Q: The target is the ribonuclease P protein component from Candidatus Staskawiczbacteria, with this sequence: MLPKINRLTKKKDFDAVFKRGETIKNDFLVCKSMGNHLPEGRFGFIVSKKVSSKATQRNKIKRRLRDAAFYELKNLKKPADVVIIALPQINKKEFLEIQAAIAKFFKKI

The starting nanobody, numbered sequentially along its chain, is: EVQLVESGGGLVQTGGSLRLSCTASGSLSGFFILGWYRQVPGTQYELVAGINSGGGAYYEDSVKGRFTISRDNAKNTLYLQMNSLKPEDTGMYYCAGFLEGSRPSSWGQGTQVTVSS

Backbone model:
């Protein structure tokens, strides 16, 4: 799992990103982000039943998103609170496509 | 901790070719994902090509059809064949290996590729 310092866990922090954050998206991911005043980026991941009715599949997708975000931390030059939301098309994507998309999103933050 | 060492960089003219190698100090087959990144100093890293454990490859759009990623597990070596090189391919090229479960990635020190016009 992500290190504790990289976890976005509190509801109020999630809500702030949704309300005031900037949005970047493609056909399988929505990335909402908001600058923070912390030493590190913090990440949350949302995979709804619209993506899959199976909890095991949703958890698998969430783990892939966490790993991809962790692998691409070096491309996040400014600390930010980031929420990554899966869209149904993610079921058609290989892990490397997910990782590459997250890298591109992090470069734009 | 597996160490990765890149080689094969150099100066080449536009239209030329280079083959980069990345040799692992341990088993290359343990990595979930292997990839090549490039960076112009002071900029962010670009994932140029990647390969999964099953051999499926990914290429950035700017290098598709020109670059080929491959691996030889018996030699613990990852390769990047770069053809039809352009000046915009200039950069420091890094080999990286990723383990499942958000574990620390392995990175080499990089090999410089310079493409002159």
């Amino acid at each position: 799992m992500l290190p504790k310092i990289n976890r976005l866990t509190k509801k109020k922090d999630f809500d702030a990103v949704f309300k005031r954050g900037e949005t970047i998206k493609n056909d399988f991911l929505v990335c909402k982000s908001m600058g923070n005043h912390l030493p590190e980026g913090r990440f949350g991941f949302i995979v709804s039943k619209k993506v899959s009715s199976k909890a095991t599949q949703r958890n698998k997708i969430k783990r892939r998103l966490r790993d991809a975000a962790f692998y691409e931390l070096k491309n996040l030059k400014k600390p930010a609170d980031v929420v990554i939301i899966a869209l149904p098309q993610i079921n058609k994507k290989e892990f490397l496509e997910i990782q590459a998309a997250i890298a591109k999103f992090f470069k734009k933050i | 901790e597996v160490q990765l060492v890149e080689s094969g960089g150099g100066l080449v003219q536009t239209g030329g070719s280079l083959r980069l190698s990345c040799t692992a100090s341990g088993s290359l087959s343990g990595f979930f994902i292997l990839g090549w990144y490039r960076q112009v100093p002071g900029t962010q890293y670009e994932l140029v090509a990647g390969i999964n454990s099953g051999g499926g490859a990914y290429y950035e759009d700017s290098v598709k059809g020109r670059f080929t990623i491959s691996r030889d597990n018996a030699k613990n070596t990852l390769y990047l064949q770069m053809n039809s090189l352009k000046p915009e391919d200039t950069g420091m090229y890094y080999c990286a290996g990723f383990l499942e479960g958000s574990r620390p990635s392995s990175w080499g020190q990089g090999t410089q590729v310079t493409v002159s016009s």

A: All structures and effects discussed here are a model's predictions, plausible but unconfirmed by measurement.

Q: The first mutant combines N52->T in the binder's CDR2 with S105->G in CDR3. N52 grazes target L96, and S105 has no steady contact. What happens?

A: Predicted affinity decreases, and the mutant cannot be placed reliably on the target. Threonine adds a branch near the backbone and glycine adds flexibility, so either might disturb a loop. The parent sequence stays.

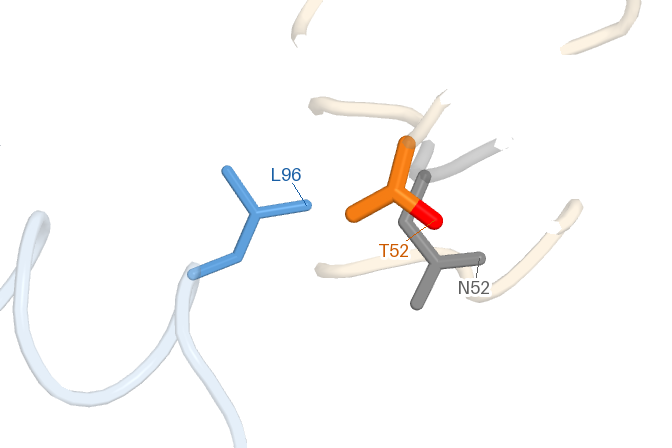
N52->T beside target L96, with the old side chain gray, the new one orange and target residues blue. These views use one predicted model apiece and draw its polar contacts as dashes; the text counts only contacts that most of the models share.

Q: What about R103->I in CDR3, where the arginine just brushes target F70?

A: There is a large decrease in predicted affinity, with no dependable binding pose. So faint a contact does not explain the loss, though arginine may matter for the loop's shape.

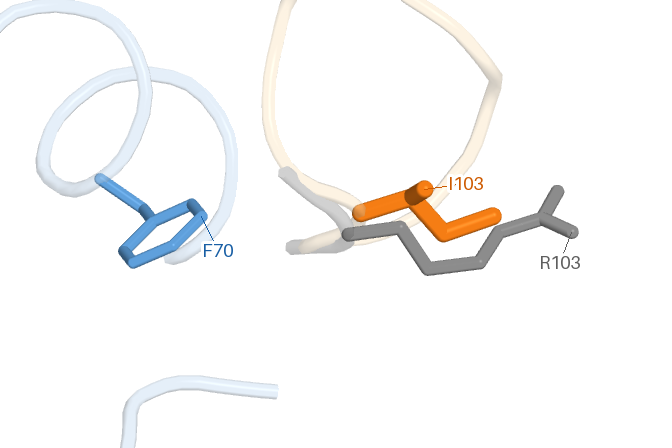
R103->I near target F70.

Q: Binder Y58, in CDR2, rests against target L96 and A100. How does Y58->I fare?

A: Predicted affinity decreases sharply, and the binding position becomes uncertain. Isoleucine is hydrophobic too, but probably lacks the reach and flat face with which tyrosine covers this stretch of helix.

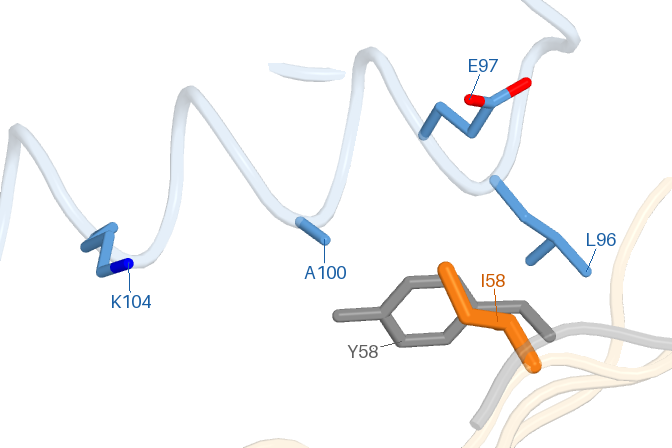
Y58->I with target L96, E97, A100 and K104.

Q: And N52->T alone, changing that light touch on target L96?

A: It brings a large decrease in predicted affinity and no trustworthy pose. The threonine is therefore unfavorable even without S105->G, perhaps through an effect on CDR2's conformation.

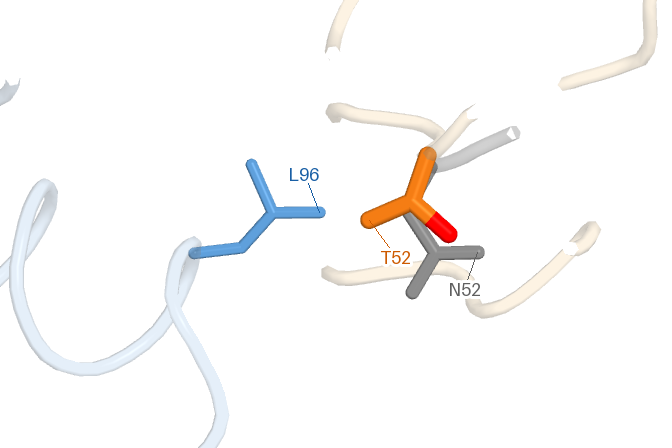
N52->T next to target L96.

Q: In CDR3, S102 lies against target M1 and F70 and hydrogen-bonds to target D67 through both side chain and backbone. What does S102->G do?

A: Predicted affinity is about unchanged. Glycine gives up those contacts and forms a backbone-to-backbone hydrogen bond with target M1, which may compensate. The serine seems dispensable, but the substitution is not carried forward here.

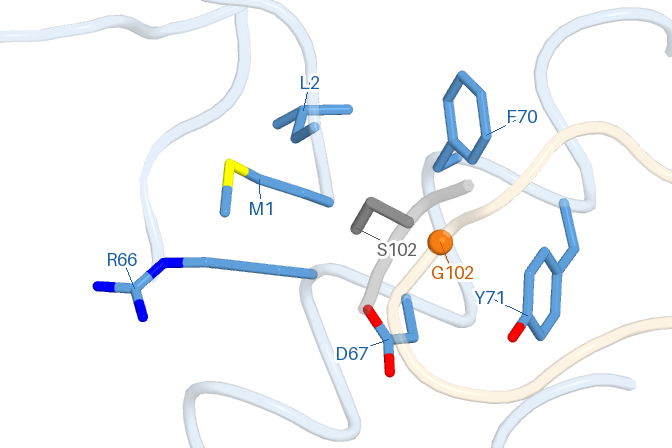
S102->G among target M1, D67 and F70.

Q: What if binder R103, with its marginal contact to target F70, is changed by R103->P?

A: Predicted affinity again decreases greatly, and no clear pose emerges. Proline restricts the backbone, but since isoleucine also fares poorly, losing the long, charged arginine may be the shared cause.

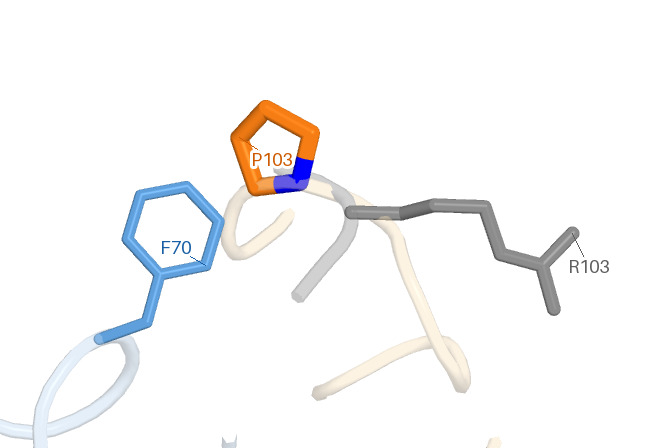
R103->P near target F70.

Q: Take F98->I with S102->L, both in CDR3. F98 sits against target Y71, while S102 meets target M1, D67 and F70.

A: The pair causes a large decrease in predicted affinity and leaves the complex ill defined. Isoleucine removes an aromatic partner for Y71, and leucine may crowd the serine's site. Their effects cannot be separated.

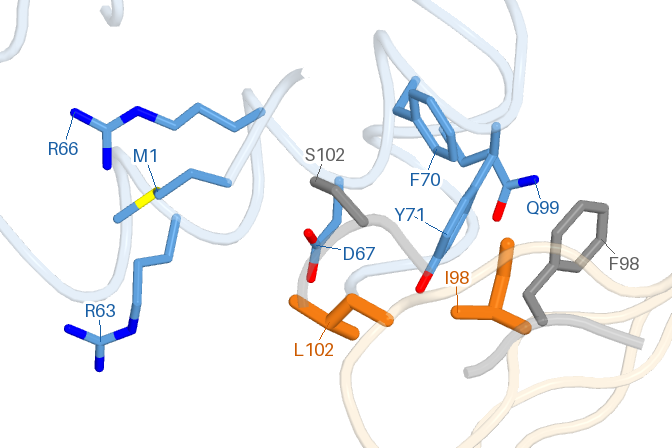
S102->L and F98->I, overlaid on the parent's pose, with target M1, D67, F70 and Y71.

Q: How about I33->T in CDR1 with I51->P in CDR2? I33 nestles against target F95 and L96, and I51 only skims L96.

A: Predicted affinity decreases steeply, without a convincing pose. Threonine brings a hydroxyl to a hydrophobic patch, while proline could distort the strand entering CDR2. Either might be responsible.

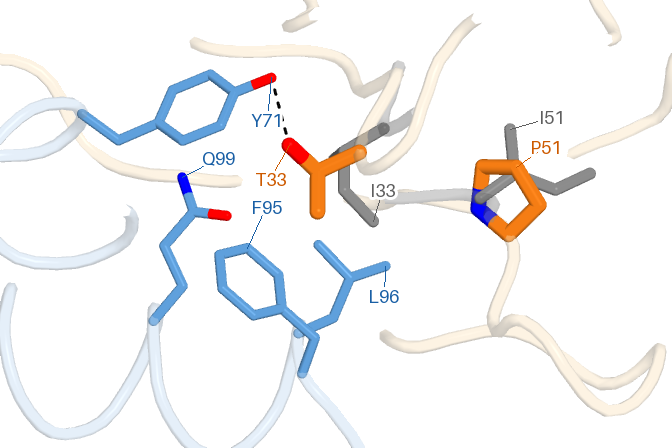
I33->T and I51->P with target F95, L96 and Q99.

Q: Suppose I51->L accompanies F98->I, altering the faint contact with target L96 and the ring against target Y71.

A: A large decrease in predicted affinity follows, and the model cannot settle on a placement. Both mutants containing F98->I lose heavily, which casts suspicion on removing the ring, although that substitution is not isolated.

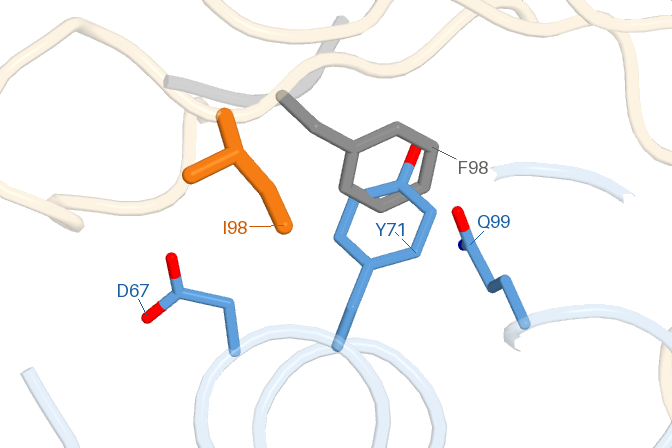
F98->I with target D67, Y71 and Q99.

Q: Binder E100, in CDR3, makes only glancing contact with target D67 and Y71. What comes of E100->G?

A: Predicted affinity decreases markedly, and no reliable pose remains. Removing an acid near D67 might seem helpful, so the contacts offer little explanation. Glycine beside binder G101 may leave the loop too floppy.

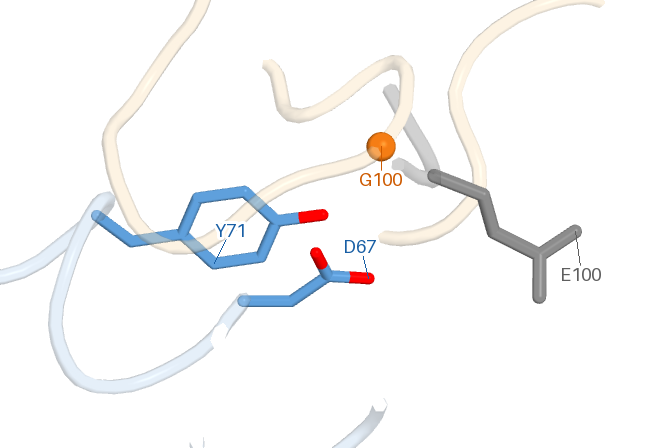
E100->G, overlaid on the parent's pose, with target D67 and Y71.

Q: And S102->R, replacing the serine that touches target M1 and F70 and bonds to D67?

A: The decrease in predicted affinity is large, with the pose left in doubt. Arginine could in principle pair with D67, but as glycine is tolerated here, the likely problem is bulk, or perhaps repulsion from nearby target R66.

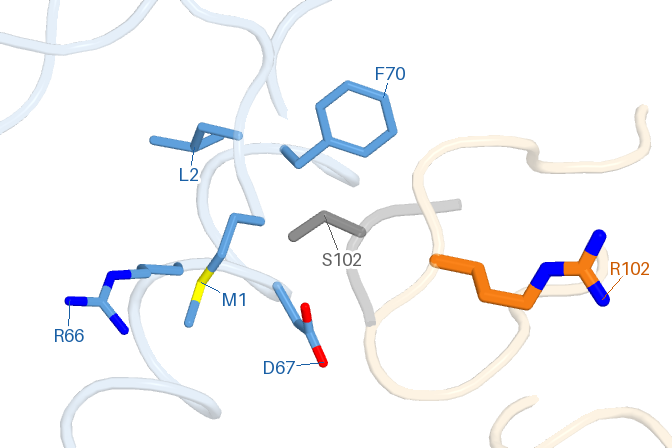
S102->R, overlaid on the parent's pose, with target M1, R66, D67 and F70.

Q: Consider L99->K with S102->G in CDR3. L99's backbone hydrogen-bonds to target Y71, and S102 contacts target M1, D67 and F70.

A: Predicted affinity increases, and this mutant becomes the parent sequence. K99 keeps the backbone bond, while G102 only grazes M1 and F70. Elsewhere, binder F32 gains contact with Y71, and binder E100 sits close to the like-charged D67. Binder G101 loses its hydrogen bonds to M1 and D67, and binder Y37 its contact with target K74.

Since S102->G alone is neutral, the gain probably needs the lysine, by itself or with the glycine. Lysine adds no evident contact, so it may act by helping CDR3 resettle.

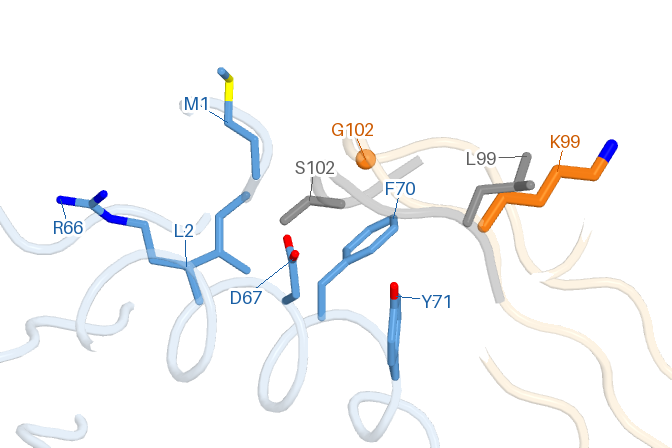
S102->G and L99->K with target M1, D67, F70 and Y71.

Q: On this new parent, what do I33->T and F98->Y do? I33 lies against target F95 and L96, and F98 against target Y71.

A: Together they produce a large decrease in predicted affinity, although both new residues keep those partners. Binder F32 loses Y71, binder P104 settles against target F70 and Y71, G101 regains its bond to D67, and E100 moves away from D67. Either added hydroxyl might suit these nonpolar contacts poorly and shift the loops.

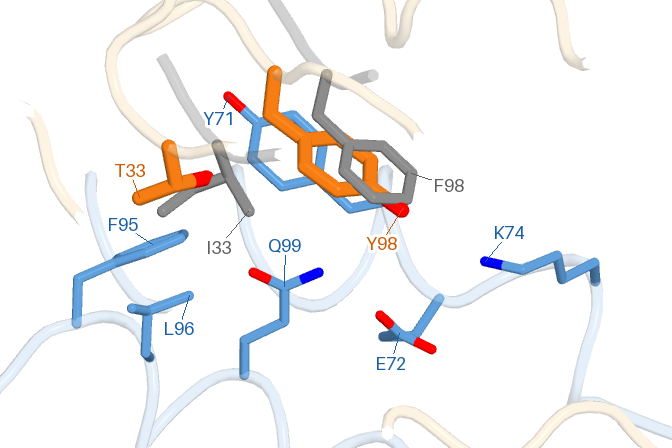
I33->T and F98->Y with target Y71, F95 and L96.

Q: How does R103->I behave in this parent, where the arginine still just brushes target F70?

A: Predicted affinity decreases. Isoleucine reaches target F70 and Y71 only faintly, apparently gaining too little to replace whatever arginine offers the loop.

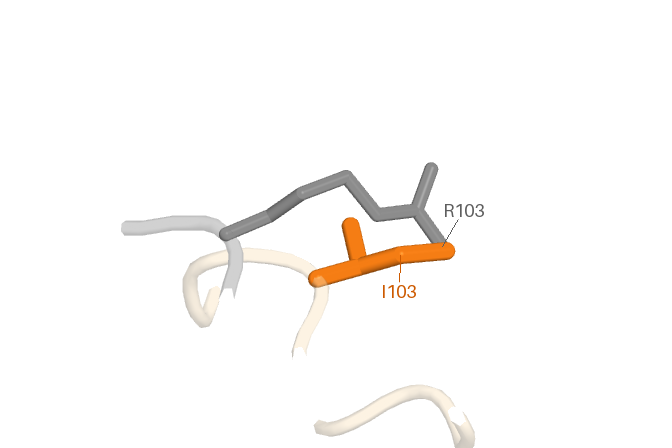
R103->I, with no target residue near enough to be drawn.

Q: Binder E100 now forms a salt bridge with target R63 while lying near the negative D67. What does E100->R do?

A: Predicted affinity increases, and R100 joins the parent sequence. The pairings reverse: arginine forms a salt bridge with D67 and lies near the positive R63. Each option mixes attraction with repulsion, so the pairing with D67 is presumably the better placed. Together with the earlier glycine result, this suggests that simply removing the acid is not enough.

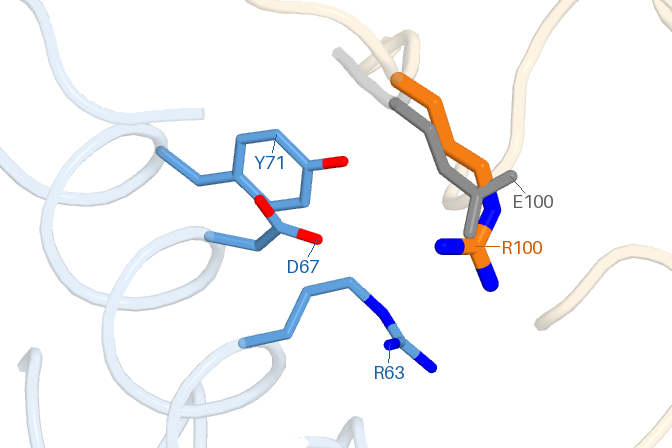
E100->R with target R63, D67 and Y71.

Q: With R100 in place, what about N52->T, where the asparagine still grazes target L96?

A: Predicted affinity decreases, even though threonine sits more snugly against L96. That contact does not account for the result. As before, asparagine may suit CDR2's shape better.

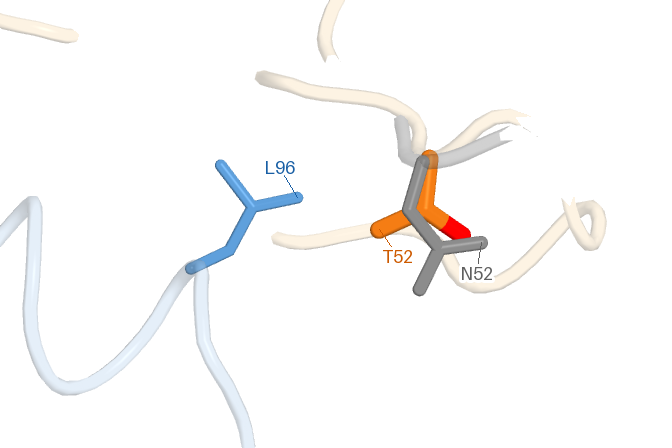
N52->T alongside target L96.

Q: What about F98->H with G102->N? F98 leans on target Y71, and G102 lightly touches target M1 and F70.

A: Predicted affinity decreases by a wide margin. Histidine still meets Y71, and asparagine only skims target M1, L2, P3 and F70. A more polar ring at 98 or extra bulk at 102 could be the cause, and the parent sequence is kept.

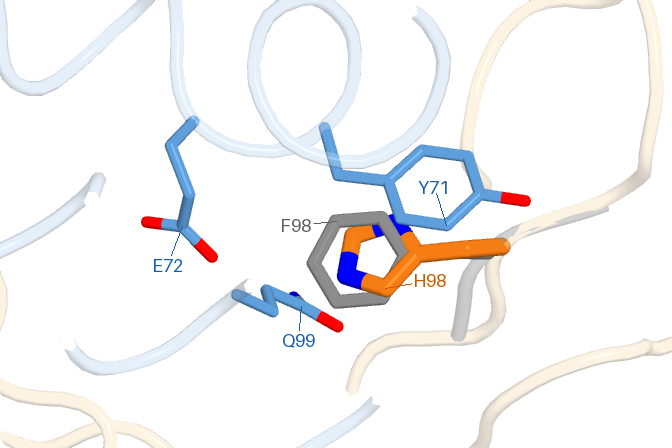
F98->H with target Y71, E72 and Q99.

Q: Which design comes out best overall?

A: The one carrying L99->K, E100->R and S102->G, all in CDR3. Its predicted affinity shows a large increase over the start, and its modelled interface is moderately confident. Its sequence is: EVQLVESGGGLVQTGGSLRLSCTASGSLSGFFILGWYRQVPGTQYELVAGINSGGGAYYEDSVKGRFTISRDNAKNTLYLQMNSLKPEDTGMYYCAGFKRGGRPSSWGQGTQVTVSS

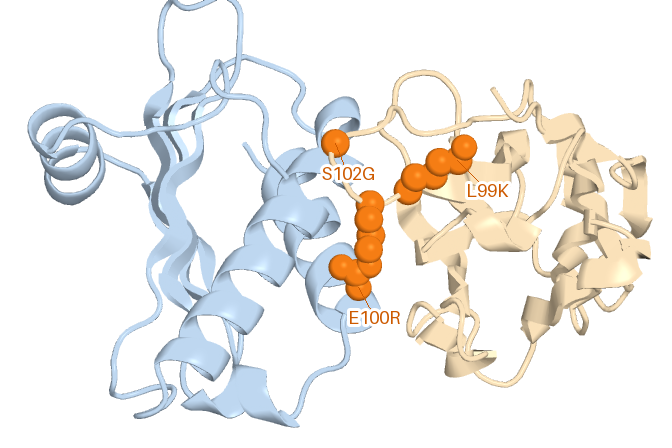
The final complex, with the target pale blue, the binder pale orange and the changed side chains as orange spheres.

Q: What does this target want from a binder?

A: The predictions favor hydrophobic and aromatic side chains against its helices: binder F32 and F98 on target Y71, F32 and I33 on target F95, and I33 and Y58 on target L96, with Y58 also covering A100. In CDR3 they favor arginine at 100 to pair with target D67, and lysine at 99, whose backbone bonds to Y71, alongside glycine at 102.

The framework also carries much of the modelled interface, though no substitution tests it. Binder Y37 hydrogen-bonds to target E72 and Q99, Q44 and Y45 bond to target N75, Y45 and W107 rest on target K74, L47 meets target A100, and E60 pairs with target K104.

The predictions argue against bulk at binder position 102, glycine at 100 and isoleucine at 58. They also favor keeping N52 and R103 despite their faint contacts. Replacing I33, I51 or F98 looks risky too, though that evidence comes only from paired substitutions.